User: Which surface of Burkholderia flagellar protein FliT does this nanobody cover?

Target: MNERPLRSECDEFSAAYEAGITSVCRRYDDQTPEVTLASESARLDVLAAVLRRDSMAAPGAARMSDDERAIMLEILADTASVVRRLAQLNEAYVTRLQSRDSARPPQL

Starting nanobody: EVQLVESGGGLVQPGGSLRLSCAASRFTFSDKFMYWVRQAPGKGLEWVSLINPLSGPTKYPDSVKGRFTISRDNAKNTLYLQMNSLRPEDTAVYYCAKDNPYVGGPYVDYRGQGTLVTVSS

Here is the predicted structure of the unmutated complex.
């Protein structure tokens, strides 16, 4: 059996794109930025809806603990940051698709 | 998970021709930039060709321009490299490779195990 070919380069991602983008790359390594942007945007909507519902819960209703809420807010903020960066990456990718010079030599 | 399988390599005389194929599976082939790269004995990887996913713009380094032609068939998930007027310096292991659409530049993401082309006088 031959050795497996080289894997995704997501873990060698540029330092300019922090751990959040690296995590998304690994989760959605088959998708274009457009598809992944849609998925992460949908995730953001769900996170926001859950937090809003919890903040509006009646007295005595089951609610997130302060610690649980803090973690959810961090996830929300991180997801929003990833969505913003995916929008930038998607614009760059579309530009590559449309450009005659989209053929910059690959970095190996 | 991504799978790329190169074929069509072999021994050929200078001036000869070969056609390489790359069968792609386990990813969406039709919307990815694809590449051929090669590695000559004792040397690093060298980019040989690239093709836009819309089967449009292609690009080649001067060392192969006019002699090599990249093409793709999105319906068959297959990438091709037609190599004409082969020279001894074209001797290398040839890999097809998949673009990484998330990096801020054109990085290869995966490559196959390669196919050996030997051009011997």
């Amino acid at each position: 059996m031959n050795e497996r070919p080289l894997r995704s380069e997501c873990d060698e991602f540029s330092a300019a794109y922090e751990a959040g983008i690296t995590s998304v790359c690994r989760r959605y390594d088959d998708q274009t930025p457009e598809v992944t942007l849609a998925s992460e945007s949908a995730r953001l909507d769900v996170l926001a809806a859950v937090l809003r519902r919890d903040s509006m819960a009646a007295p005595g209703a089951a609610r997130m603990s302060d610690d649980e809420r803090a973690i959810m807010l961090e996830i929300l903020a991180d997801t929003a940051s990833v969505v913003r960066r995916l929008a930038q990456l998607n614009e760059a990718y579309v530009t590559r698709l449309q450009s005659r010079d989209s053929a910059r030599p690959p970095q190996l | 998970e991504v799978q790329l399988v190169e074929s069509g390599g072999g021994l050929v005389q200078p001036g000869g021709s070969l056609r390489l194929s790359c069968a792609a599976s386990r990813f969406t082939f039709s919307d990815k930039f694809m590449y051929w790269v090669r590695q000559a004995p004792g040397k690093g990887l060298e980019w040989v060709s690239l093709i836009n996913p819309l089967s449009g713009p292609t690009k080649y380094p001067d060392s192969v321009k006019g002699r090599f032609t990249i093409s793709r068939d999105n319906a068959k998930n297959t990438l091709y490299l037609q190599m004409n007027s082969l020279r001894p310096e074209d001797t290398a292991v040839y890999y097809c490779a998949k673009d990484n659409p998330y990096v801020g530049g054109p990085y290869v993401d995966y490559r196959g195990q390669g196919t050996l082309v030997t051009v011997s006088s």

Reply: It covers the loop and helix around FliT Asp29 to Thr36, a helical face bearing Tyr93, Arg96 and Leu97, and the tail ending at Leu108. Numbering is sequential along each chain, with no antibody scheme. All structures and binding changes are computed rather than measured, reflecting how a predictive model rates each variant's interface.

User: What does Y102F do to the starting design?

Reply: In CDR3, Tyr102 nestles against FliT Pro33 and Leu86 and hydrogen-bonds to Thr36 and the Tyr28 and Gln31 backbone. The mutation is predicted to weaken binding. No reliable pose emerges, but losing the hydroxyl plausibly costs hydrogen bonds.

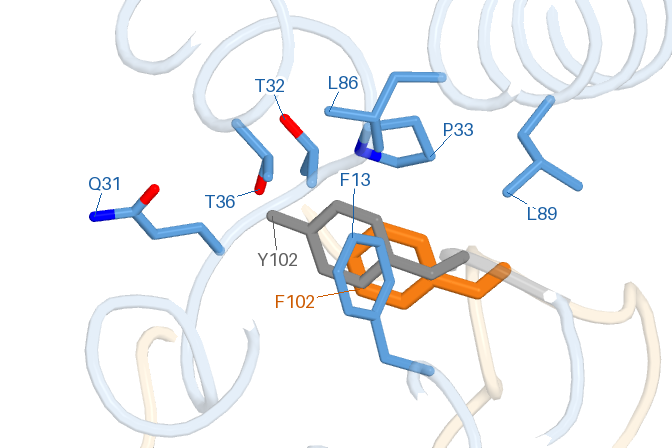
Y102F near FliT Pro33, Thr36 and Leu86, with the old side chain gray, the new orange and target residues blue. These views use one predicted model apiece and draw its polar contacts as dashes; the text goes by what most predictions agree on, which may be fewer bonds.

User: And N100S?

Reply: Asn100 in CDR3 only grazes FliT Cys10 and Arg96. Serine ranks lower. Its placement is uncertain, and such faint contacts don't explain the loss.

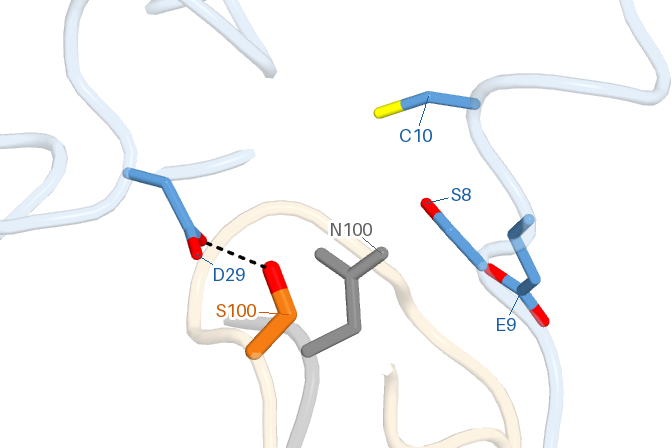
N100S near FliT Ser8, Glu9 and Cys10.

User: How about Y107S?

Reply: Tyr107 in CDR3 rests against FliT Gln107. Serine is favored by the calculation, making this variant the current lead. It just brushes FliT Pro106, but the nanobody shifts: its Tyr35 and Pro106 engage FliT Arg96, while its Tyr102 loses a hydrogen bond. Less bulk may let the loop settle better.

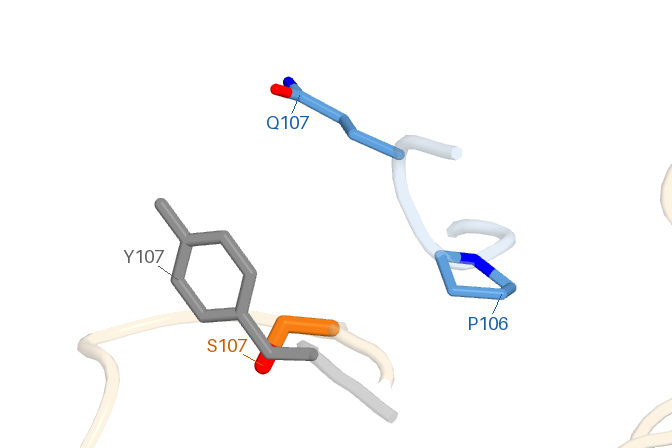
Y107S beside FliT Pro106 and Gln107.

User: What does L54K do to that lead?

Reply: Leu54 in CDR2 has no consistent target contact. Lysine is computed to be strongly unfavorable. The model cannot place this variant confidently; repulsion from FliT's arginine-rich end is one guess.

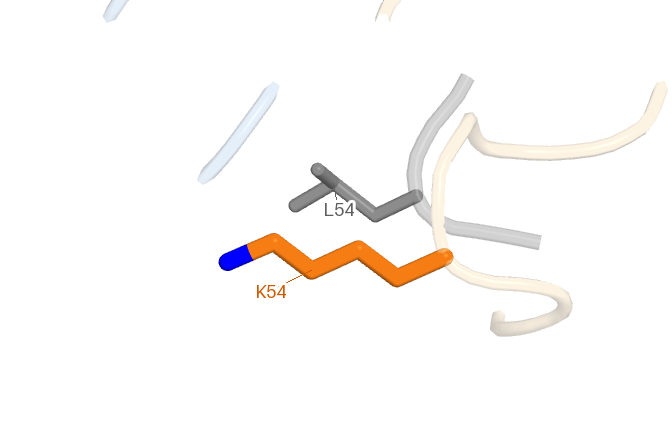
L54K, with no target residue close enough to draw.

User: And G105D?

Reply: Gly105 in CDR3 skims FliT Arg96. Aspartate is predicted to diminish binding. It forms a salt bridge with FliT Arg104, but binder Tyr35 releases FliT Arg96 and binder Leu45 leaves FliT Leu108, probably outweighing the gain.

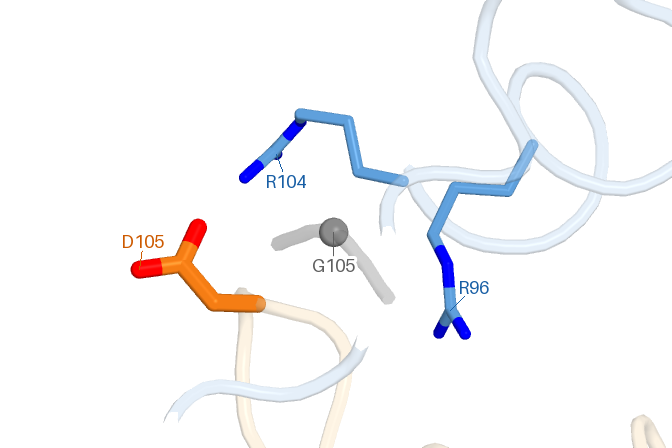
G105D with FliT Arg96 and Arg104.

User: What happens with P101W?

Reply: Pro101 in CDR3 lies against FliT Pro33 and Tyr93. This step ranks below the current lead. Tryptophan also reaches FliT Thr32, Thr36, Leu86 and Leu89, but the pose moves and binder Tyr102 loses hydrogen bonds to the target backbone. The large ring seems to compete with its neighbor.

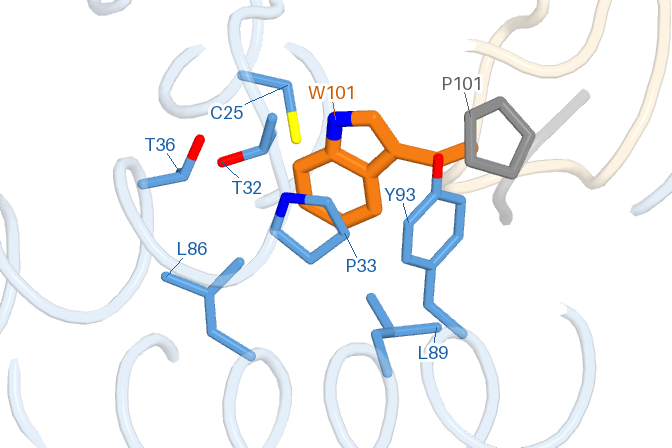
P101W among FliT Pro33, Leu86, Leu89 and Tyr93.

User: And K32Q?

Reply: Lys32 in CDR1 hydrogen-bonds to the backbone of FliT Asp30. The calculation strongly disfavors glutamine. There is no trustworthy pose, but the shorter side chain may lose that bond and offer little in return.

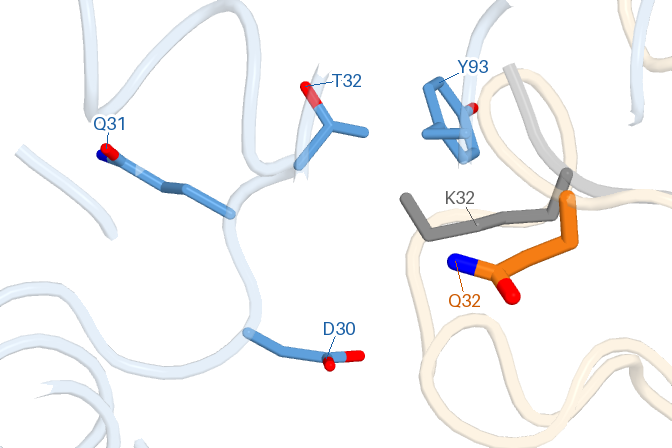
K32Q near FliT Asp30, Gln31 and Thr32.

User: What about N100Q?

Reply: In the current lead, Asn100 lightly touches FliT Arg96. Glutamine ranks far lower, with no dependable pose. Since serine also falls short, asparagine's exact shape may support the CDR3 loop.

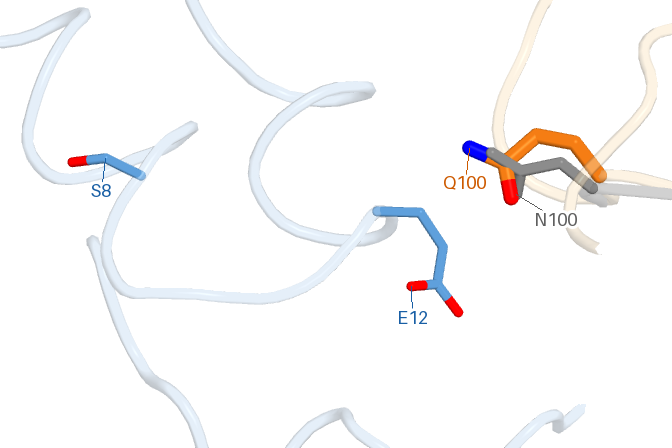
N100Q near FliT Ser8 and Glu12.

User: And Y110N?

Reply: Tyr110 in CDR3 has no stable target contact in this lead. Asparagine is computed to be unfavorable. It makes none either, and contacts elsewhere are reshuffled, including loss of binder Tyr35's bond to FliT Arg96. The effect looks indirect.

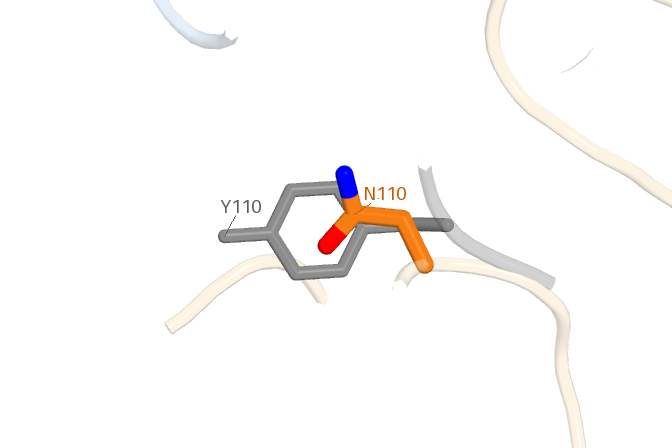
Y110N, with the old binder laid onto the new pose.

User: How does F33Q fare?

Reply: Phe33 in CDR1 presses against FliT Tyr93, Arg96 and Leu97. Predicted binding weakens sharply. The complex is too uncertain to interpret, but a polar amide probably cannot replace a ring on this largely nonpolar patch.

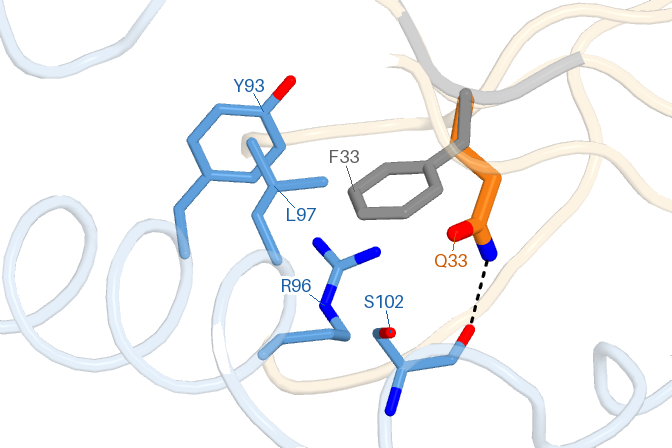
F33Q with FliT Tyr93, Arg96 and Leu97.

User: And K32F?

Reply: Lys32 still bonds to the backbone of FliT Asp30. Phenylalanine is predicted to boost binding and joins Y107S in the current lead. Its ring lies along FliT Asp30, Gln31 and Thr32, while binder Phe27, Phe33 and Lys98 gain contacts. Broad packing apparently more than repays the lost bond, which glutamine may be unable to do.

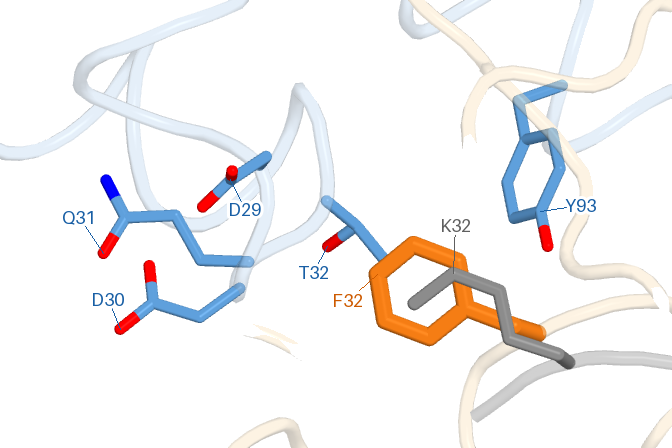
K32F against FliT Asp30, Gln31 and Thr32.

User: What about S107G?

Reply: Ser107 scarcely meets FliT Pro106. Glycine ranks much lower. It holds no steady contact, the pose shifts, and binder Phe27, Phe33 and Tyr102 lose interactions despite a new salt bridge elsewhere. If tyrosine is too bulky here, glycine may be too flexible.

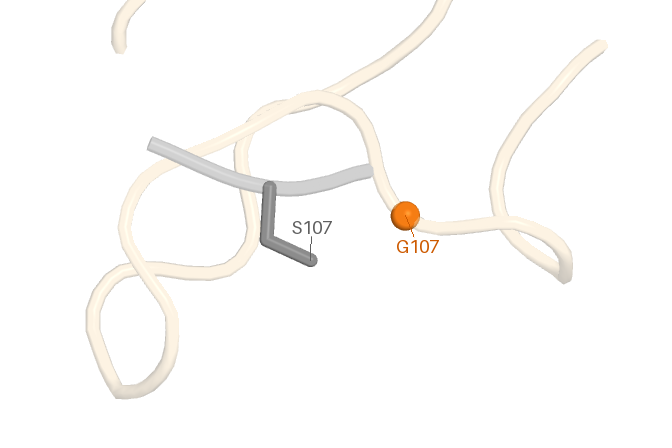
S107G, with the old binder superimposed on the new pose.

User: And P57D?

Reply: Pro57 in CDR2 leans on FliT Arg100. This step is predicted to strengthen binding and is carried into the current lead. Aspartate only grazes FliT Arg100 and Ser102. No salt bridge appears, so general attraction to the arginine-rich tail is a tentative explanation.

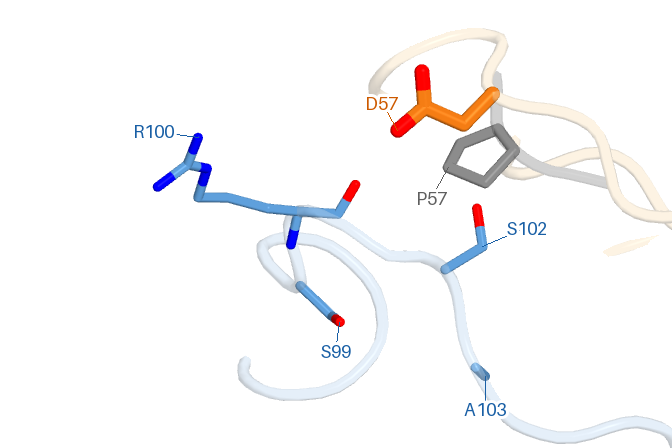
P57D near FliT Arg100 and Ser102.

User: What does D57Y do?

Reply: Asp57 sits just within reach of FliT Arg100 and Ser102. Tyrosine is heavily disfavored by the calculation. Its position is unresolved; lost charge, added bulk or both could be responsible.

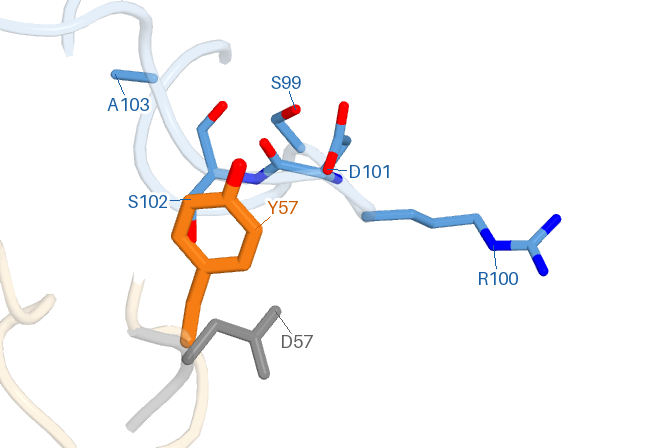
D57Y laid onto the earlier pose, near FliT Arg100 and Ser102.

User: How does Y102F fare in the current lead?

Reply: Tyr102 now hydrogen-bonds to FliT Thr36 and the Tyr28, Gln31 and Thr32 backbone, amid nonpolar contacts. Phenylalanine is predicted to diminish binding greatly. It still meets FliT Pro33, Leu86 and Leu89 but makes none of those bonds, and backbone pairings with FliT Asp30 and Gln107 disappear. The hydroxyl appears to anchor the ring.

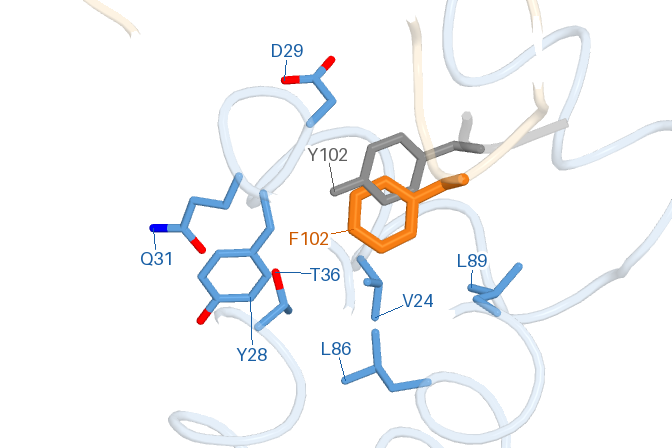
Y102F among FliT Tyr28, Thr36, Leu86 and Leu89.

User: And K98R?

Reply: Lys98 in CDR3 hydrogen-bonds to the backbone of FliT Asp29. Arginine ranks about level, so the lead keeps lysine. The bond persists, suggesting either long, positive side chain can supply it.

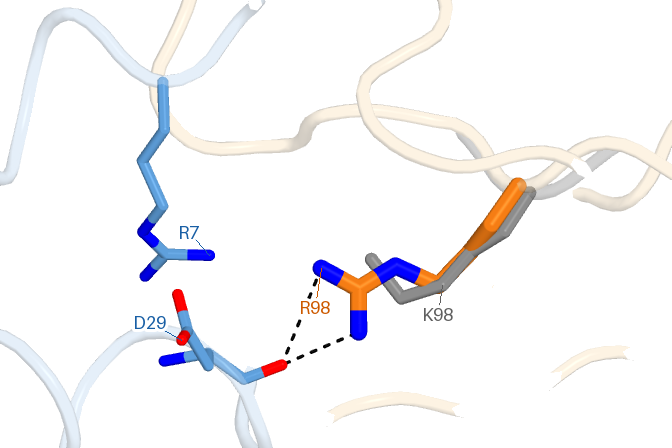
K98R with FliT Arg7 and Asp29.

User: What about Y35V?

Reply: Tyr35 in CDR1 hydrogen-bonds to FliT Arg96 and contacts FliT Pro106. Valine is disfavored by the calculation. It keeps neither interaction, probably being too short, and binder Val37 loses FliT Leu108.

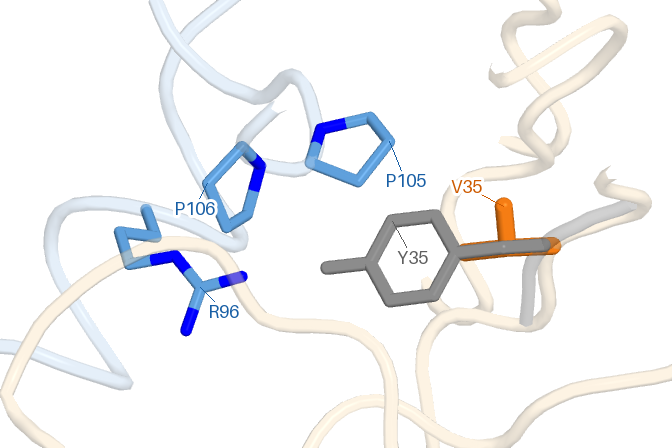
Y35V near FliT Arg96, Pro105 and Pro106.

User: And K98H?

Reply: Lys98 donates its hydrogen bond to FliT Asp29's backbone. Histidine is predicted to weaken binding. It hardly contacts that residue, presumably lacking the reach of lysine or arginine.

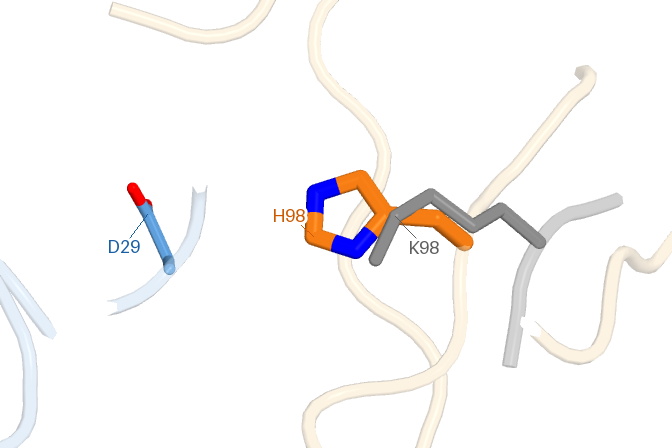
K98H beside FliT Asp29.

User: Which design ranks highest overall?

Reply: The one combining Y107S, K32F and P57D. It ranks far above the start, and its predicted interface is moderately confident.

Sequence: EVQLVESGGGLVQPGGSLRLSCAASRFTFSDFFMYWVRQAPGKGLEWVSLINPLSGDTKYPDSVKGRFTISRDNAKNTLYLQMNSLRPEDTAVYYCAKDNPYVGGPSVDYRGQGTLVTVSS

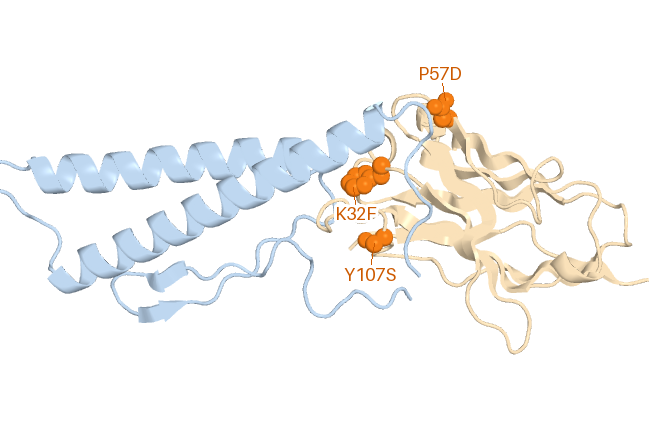
The whole complex, with FliT pale blue, the nanobody pale orange and the side chains changed by K32F, P57D and Y107S as orange spheres.

User: What does this target want from a binder?

Reply: The predictions favor an aromatic core on the binder: Tyr102 with its hydroxyl near FliT Thr36, Phe32 along FliT's Asp30 loop, and Phe33 on the helix bearing FliT Tyr93 and Leu97. Binder Tyr35 and Asp99 hold FliT Arg96 through a hydrogen bond and a salt bridge, while framework Val37, Leu45 and Trp47 cradle the target's tail.

Around that core, they favor lysine or arginine at binder position 98, aspartate at 57 and serine at 107, with Leu54, Asn100, Pro101, Gly105 and Tyr110 retained. They argue against stripping the core's rings or hydroxyls, adding bulk at 57 or 101, loosening 107 to glycine, or gaining a new contact at the expense of established ones.